# Side-chain swaps in a minibinder against a bacterial transcriptional repressor

The target is a bacterial transcriptional repressor, possibly just one domain of it.

Target sequence: MTIETIYETIKSKGKRLSKARKAIIEILFQSPCLLSTSDIIIKLKARKIQPNRSTMYRELLFLAKNNIITKETIAEKDYFELPTDHHHHLVCTGCNTIKKVVIGRHLQKEEKQLEKDNEFVITNHSIEFFGLCRNCRKV

Starting binder sequence: GEYEEYEYSYKFKDEYGNDIDIEIEIYIEDDKNGEPYADIYIYIFTEKGIYKFDIIYYPDEGIKSLKISV

The predicted pose of the binder on its target:
Amino acid sequence: MTIETIYETIKSKGKRLSKARKAIIEILFQSPCLLSTSDIIIKLKARKIQPNRSTMYRELLFLAKNNIITKETIAEKDYFELPTDHHHHLVCTGCNTIKKVVIGRHLQKEEKQLEKDNEFVITNHSIEFFGLCRNCRKV
Amino acid sequence: GEYEEYEYSYKFKDEYGNDIDIEIEIYIEDDKNGEPYADIYIYIFTEKGIYKFDIIYYPDEGIKSLKISV
Repeated sequence: MTIETIYETIKSKGKRLSKARKAIIEILFQSPCLLSTSDIIIKLKARKIQPNRSTMYRELLFLAKNNIITKETIAEKDYFELPTDHHHHLVCTGCNTIKKVVIGRHLQKEEKQLEKDNEFVITNHSIEFFGLCRNCRKV
Repeated sequence: GEYEEYEYSYKFKDEYGNDIDIEIEIYIEDDKNGEPYADIYIYIFTEKGIYKFDIIYYPDEGIKSLKISV
């Protein structure tokens, strides 16, 4: 998957590629981890882009509704990332630190069975593991 | 196709001293037939709530579409 493929998908839907929309996609494409709305705003400001809060809300909603990005709510806070296959996270319940991990095994059989049993098309999944990070487990 | 985009933000108070924030985003581009139009988003933040206006405007016709939500 390339960023140009993402841009062509948006254009094929007849939607504009505004300055903020392009920059959000670029920020998430370059990020190895989940970003909060605050994280995205900081990175936009570093690029000299400071959209109104309503613009941020509308753009993130647009991107999530069109499956261009994934929104996850963890501890009542929204985080965003580009959808890639088989994303998994470790979430510290003590400090809410989120660590992206790679698990070498995929859920292909389970997904196919769920699709069959529910007459459903699965386009992505996320698995979160909750526990305590190194610092929090010492307490 | 090129397009123009503008953002504005205004802060003032109503007659009772409550904060009112208005945020405006405007896109100016051509439609499918090559006709220029404006796609306008207005958000009004008040203590009572957030009022949203989505406006499609054509210079020769005025407001073509208006959607209001809360």

Nothing here is measured: all structures and effects on binding are computed predictions.

## 1. Y8L and S9L

The backbone of binder Tyr8 hydrogen-bonds to target Asn52, which binder Ser9 only grazes. What happens when both become leucine?

Prediction: The modelled interaction gets much weaker, and the starting design remains the running best. No reliable binding pose emerges. Leucine could make the same backbone bond, so the cause may lie in how the binder's first strand folds or sits.

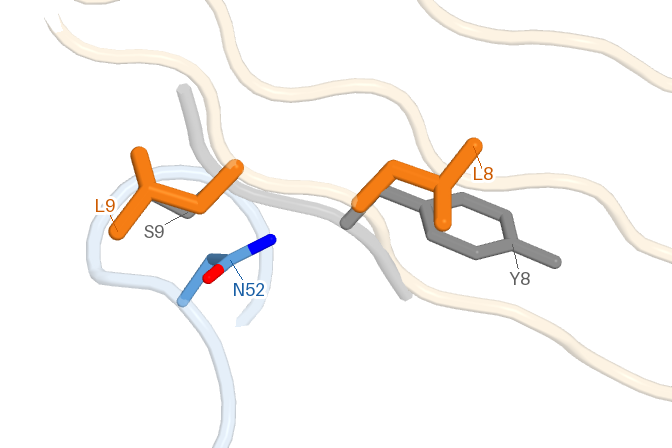
Y8L and S9L near target Asn52, overlaid on the earlier pose, with old side chains gray, new ones orange and target residues blue. Here and below, any dashes link polar atoms that lie close in one sampled model; only those that persist from model to model count as bonds in the text.

## 2. S9A and G49P

Binder Ser9 brushes target Asn52, while Gly49, in the binder's fourth strand, makes no consistent target contact. How do alanine and proline fare?

Prediction: This variant is a poorer predicted binder and is dropped. Its placement is uncertain, and the old contacts offer little explanation, though proline may distort the strand.

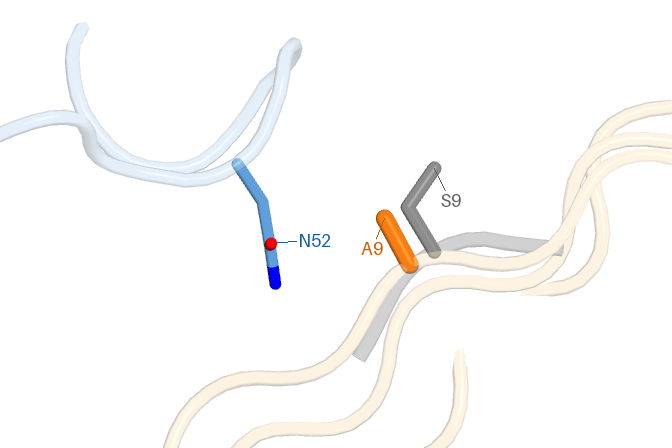
S9A beside target Asn52.

## 3. E7L and Y41E

Binder Glu7 lies against target Pro51 and Thr55, hydrogen-bonding to Thr55 and the Asn52 backbone. Binder Tyr41 rests on target Arg58. What follows from these swaps?

Prediction: The calculation strongly disfavors them and finds no dependable pose. Leucine cannot form side-chain hydrogen bonds, and glutamate, despite complementing arginine's charge, may be a poor substitute for a flat ring.

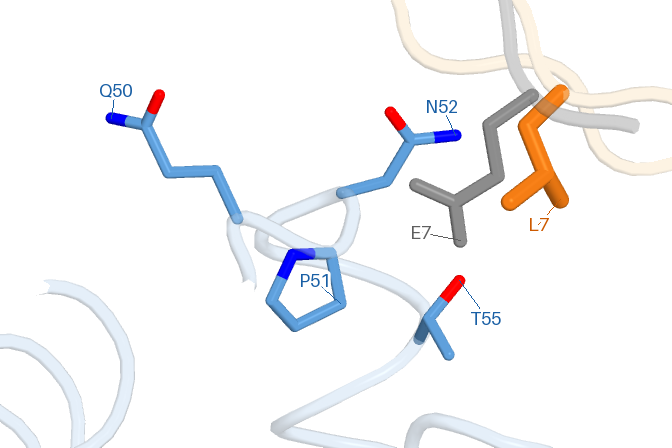
E7L among target Gln50, Pro51, Asn52 and Thr55.

## 4. Y27N and Y41G

Binder Tyr27, in the second strand, leans on target Arg16 and Ser18. Binder Tyr41, in the third, meets target Arg58. What do smaller residues do here?

Prediction: They are predicted to impair binding severely. The binder has no well-defined position, plausibly because removing both rings strips away surface on which the arginines rest.

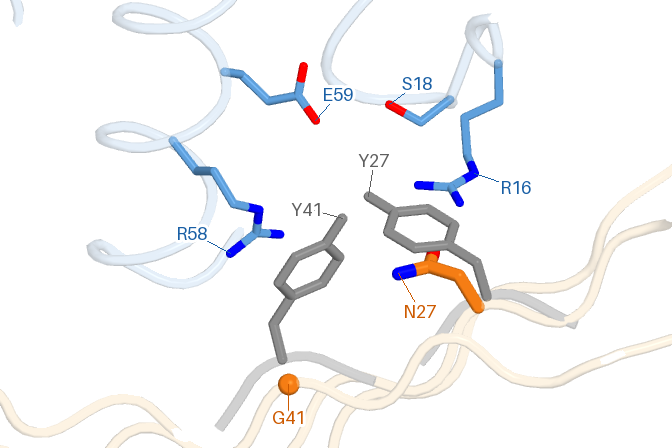
Y27N and Y41G on the earlier pose, with target Arg16, Ser18, Arg58 and Glu59.

## 5. E7D and F45Y

Binder Glu7 contacts target Pro51, Asn52 and Thr55, and binder Phe45 sits against target Arg53. What comes of shortening the acid and giving the ring a hydroxyl?

Prediction: The modelled interaction gets much stronger, and this variant becomes the running best. Tyr45 still meets Arg53, while Asp7 only skims target Gln50 and Asn52. Elsewhere, binder Glu29 gains packing against target Arg16, and binder Tyr3 loses its hydrogen bonds to the target's Leu17 and Ser18 backbone, along with its Ser18 packing. These contacts do not readily explain the gain, and neither swap can be credited alone.

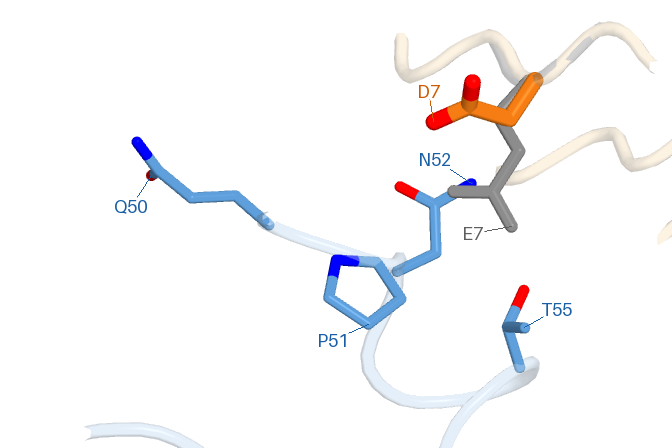
E7D with target Gln50, Pro51, Asn52 and Thr55.

## 6. E23H and Y45E

Binder Glu23 nestles against target Asn52 and Arg53, forms a salt bridge with Arg53, and hydrogen-bonds to the backbone and side chain of Ser54. Binder Tyr45 also touches Arg53. How do histidine and glutamate compare?

Prediction: The result is a far poorer predicted binder, with no trustworthy pose. Histidine lacks the negative charge, and an acid at position 45 probably cannot recreate Glu23's bonding geometry.

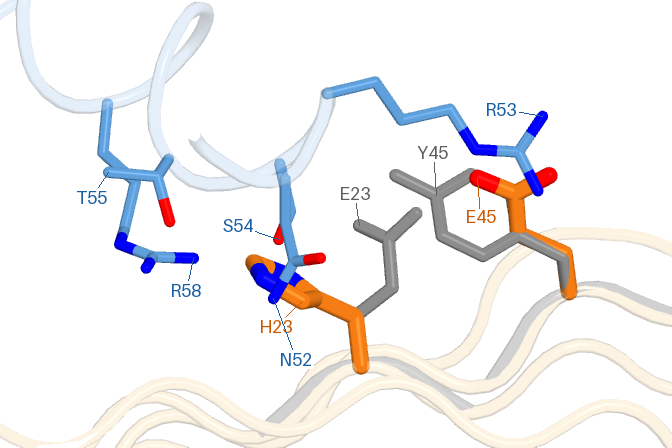
E23H and Y45E on the earlier pose, with target Asn52, Arg53, Ser54, Thr55 and Arg58.

## 7. E25V and Y41L

Binder Glu25 hydrogen-bonds to target Thr55, and binder Tyr41 lies against target Arg58. What if both turn aliphatic?

Prediction: Modelled binding weakens sharply, and the complex is left unresolved. Leucine may support arginine less well than an aromatic face does, although valine's share cannot be separated out.

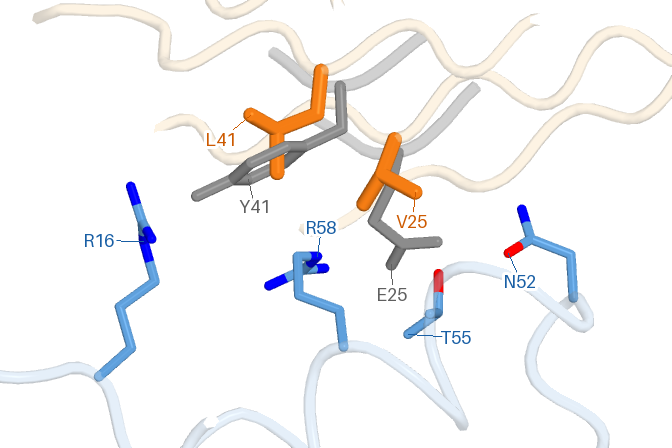
E25V and Y41L near target Arg16, Asn52, Thr55 and Arg58.

## 8. Y3T and E29W

Tyr3, in a binder loop, touches target Arg16, as does binder Glu29, which adds a salt bridge. What is the effect of threonine and tryptophan?

Prediction: The pair is heavily disfavored by the calculation. No clear docking arrangement appears. Tryptophan can stack on arginine, but here that seemingly does not make up for the lost charge and loop ring.

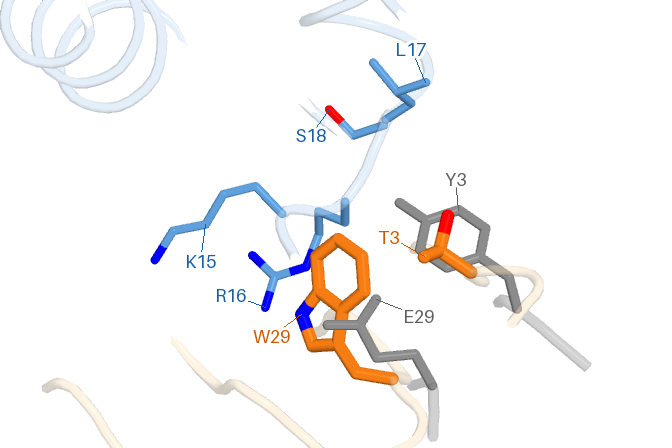
Y3T and E29W on the earlier pose, with target Lys15, Arg16, Leu17 and Ser18.

## 9. E23V and Y45W

Binder Glu23 bonds to target Arg53 and Ser54, with binder Tyr45 alongside Arg53. Where do valine and a larger ring lead?

Prediction: The modelled interaction is far weaker than the running best's, and the pose is uncertain. Valine's side chain offers neither charge nor hydrogen bonds, a likely cost, and tryptophan might also crowd the site.

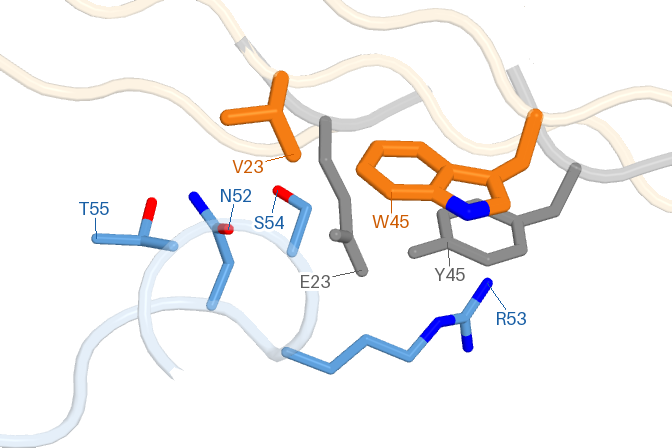
E23V and Y45W beside target Asn52, Arg53, Ser54 and Thr55.

## 10. E23S and E25L

On the binder's second strand, Glu23 engages target Asn52, Arg53 and Ser54, and Glu25 bonds to target Thr55. What happens when both acids are replaced?

Prediction: A large loss of binding is predicted, with no settled placement. Serine is polar, but it is uncharged and probably too short to stand in for Glu23. Leucine may contribute too.

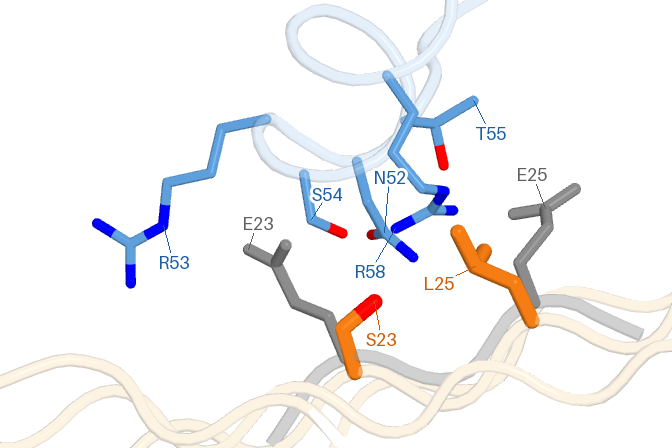
E23S and E25L on the earlier pose, with target Asn52, Arg53, Ser54, Thr55 and Arg58.

## 11. Y8R and E23K

Binder Tyr8 bonds through its backbone to target Asn52, and binder Glu23 pairs with target Arg53. How are positive charges received?

Prediction: They make a much poorer predicted binder, which the model cannot place reliably. Repulsion between Lys23 and Arg53 is a reasonable inference, and Arg8 brings further positive charge toward an arginine-rich site.

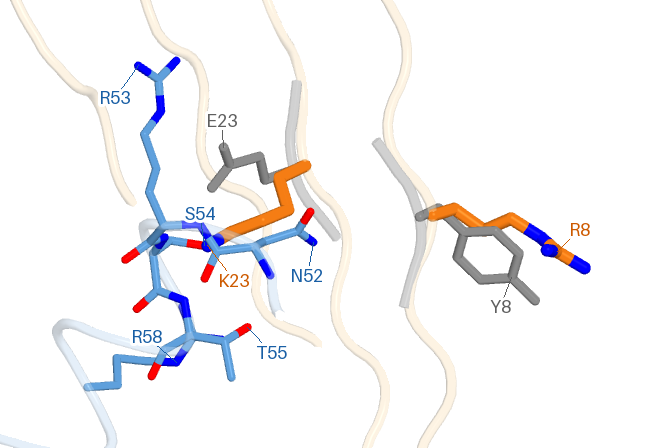
Y8R and E23K on the earlier pose, with target Asn52, Arg53, Ser54, Thr55 and Arg58.

## 12. E5D and E23W

Binder Glu5 lies against target Ser18 and Lys19 and hydrogen-bonds to the Lys19 backbone. Binder Glu23 bonds to target Arg53 and Ser54. What do aspartate and tryptophan bring?

Prediction: Computed binding falls steeply, and no convincing pose is found. Tryptophan cannot reproduce Glu23's polar network, and Asp5 may fall short of Lys19.

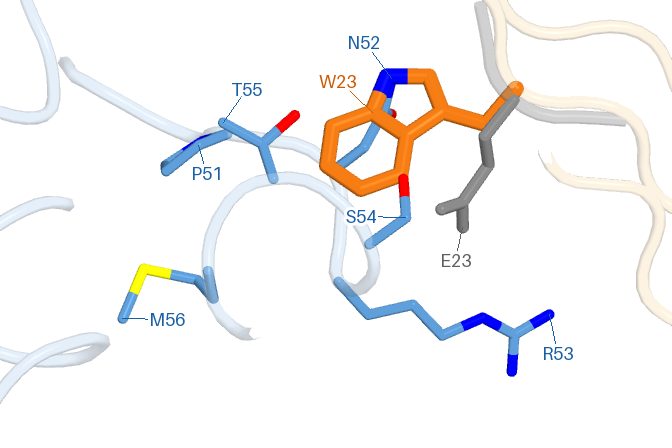
E23W on the earlier pose, with target residues Pro51 through Met56.

## 13. I24M and Y27H

Binder Ile24 has only glancing contact with target Asn52, while binder Tyr27 supports target Arg16. How does this pair of swaps perform?

Prediction: It is expected to impair binding greatly. The new contacts cannot be read with confidence. Histidine may offer Arg16 too little surface, or methionine may unsettle a strand that isoleucine suits.

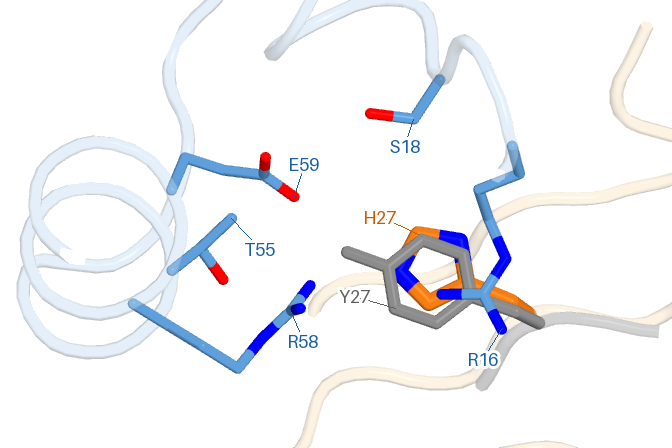
Y27H with target Arg16, Ser18, Thr55, Arg58 and Glu59.

## 14. D7E and E25A

Binder Asp7 skims target Gln50 and Asn52, and binder Glu25 hydrogen-bonds to target Thr55. What results from lengthening one acid and removing the other?

Prediction: This variant is a better predicted binder and takes over as the running best. The restored Glu7 packs against and hydrogen-bonds to Asn52 and Thr55, also bonding to the Asn52 backbone. Ala25 just brushes target Thr55 and Arg58, and binder Tyr3 regains contact with target Ser18. Glu7 may make Glu25's bond dispensable. Alanine also removes a charge that lies near target Glu59 in the starting design, possibly easing repulsion.

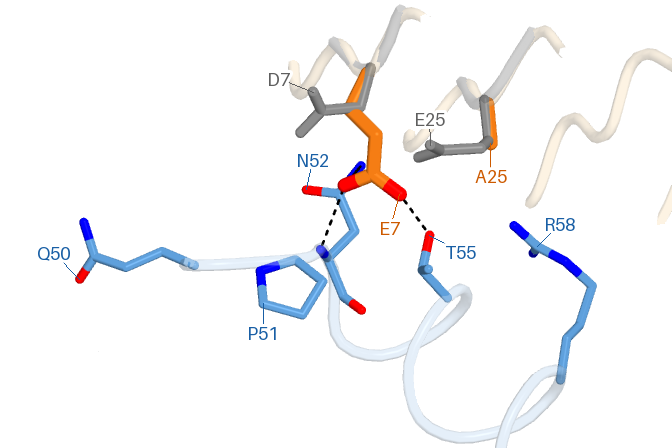
D7E and E25A among target Gln50, Pro51, Asn52, Thr55 and Arg58.

## 15. Y3D and Y45F

Binder Tyr3 rests on target Arg16 and Ser18, and binder Tyr45 on target Arg53. What changes with aspartate and phenylalanine?

Prediction: The modelled interaction gets weaker, so the running best stands. Asp3 keeps no stable target contact, whereas Phe45 lies against target Arg53 and Ser54. Lost loop packing is the likelier cause, though the missing hydroxyl may matter too.

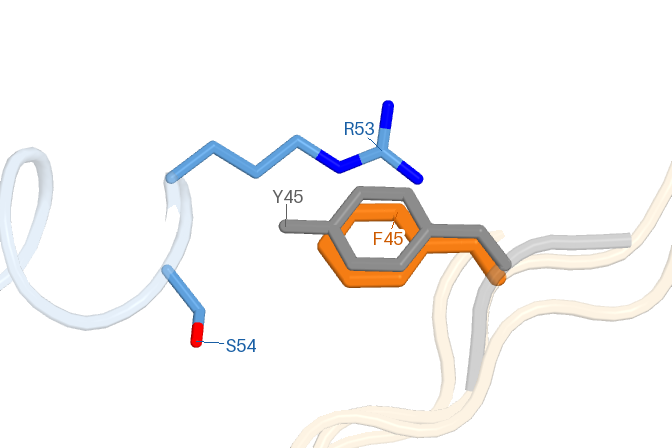
Y45F beside target Arg53 and Ser54.

## 16. I24Q and Y45R

Binder Ile24 grazes target Asn52, and binder Tyr45 leans on target Arg53. How do glutamine and arginine fare?

Prediction: The calculation disfavors them by a wide margin and gives no reliable pose. Arg45 probably repels Arg53, and glutamine may destabilize the binder's second strand.

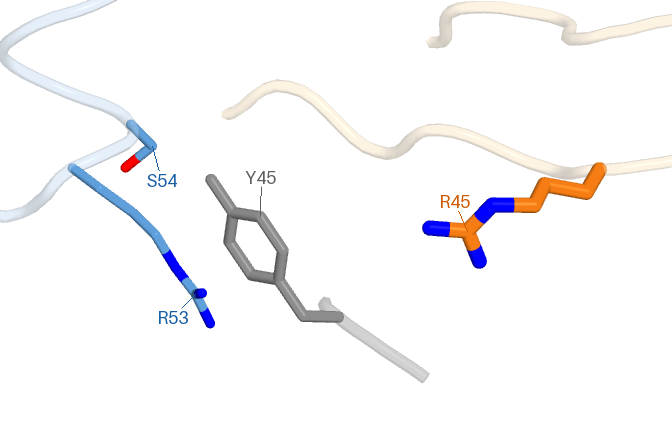
Y45R on the earlier pose, with target Arg53 and Ser54.

## What this target wants

The overall best is variant 14, a far better predicted binder than the start, with a confidently modelled interface. It carries E25A and F45Y, position 7 having returned to glutamate.

Final sequence: GEYEEYEYSYKFKDEYGNDIDIEIAIYIEDDKNGEPYADIYIYIYTEKGIYKFDIIYYPDEGIKSLKISV

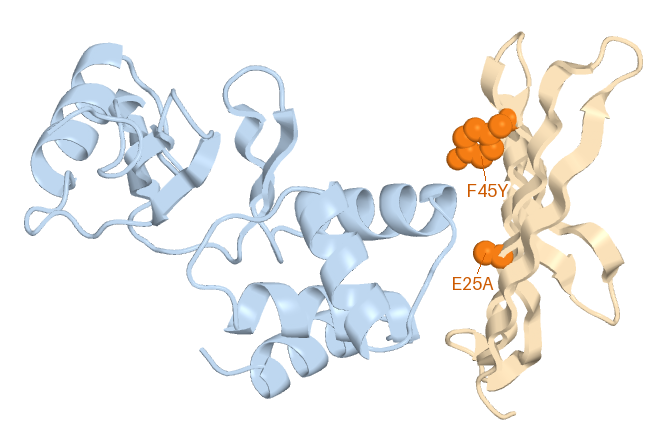
The final complex, with the target pale blue, the binder pale orange and side chains that differ from the start as orange spheres.

The predictions favor a sheet that meets the target's arginines with acids and aromatic rings. Target Arg53 takes salt bridges from binder Asp21 and Glu23 and packing from Tyr45. Target Arg16 pairs with binder Glu29 and Asp39 and rests against Tyr3 and Tyr27. Binder Tyr41 and Tyr43 support target Arg58.

Binder acids also supply hydrogen bonds: Glu23 to target Ser54, Glu5 to the target's Lys19 backbone, and Glu7 to target Asn52 and Thr55. Either acid appears at binder position 7 in favored designs, and position 25 can be alanine, at least alongside Glu7.

Because the swaps come in pairs, individual roles remain inferences. Still, every variant replacing binder Glu23 or Tyr41 is strongly disfavored. The predictions also argue against shrinking the rings around target Arg16, placing positive charge beside target Arg53, and assuming that strand residues with little target contact are free to change.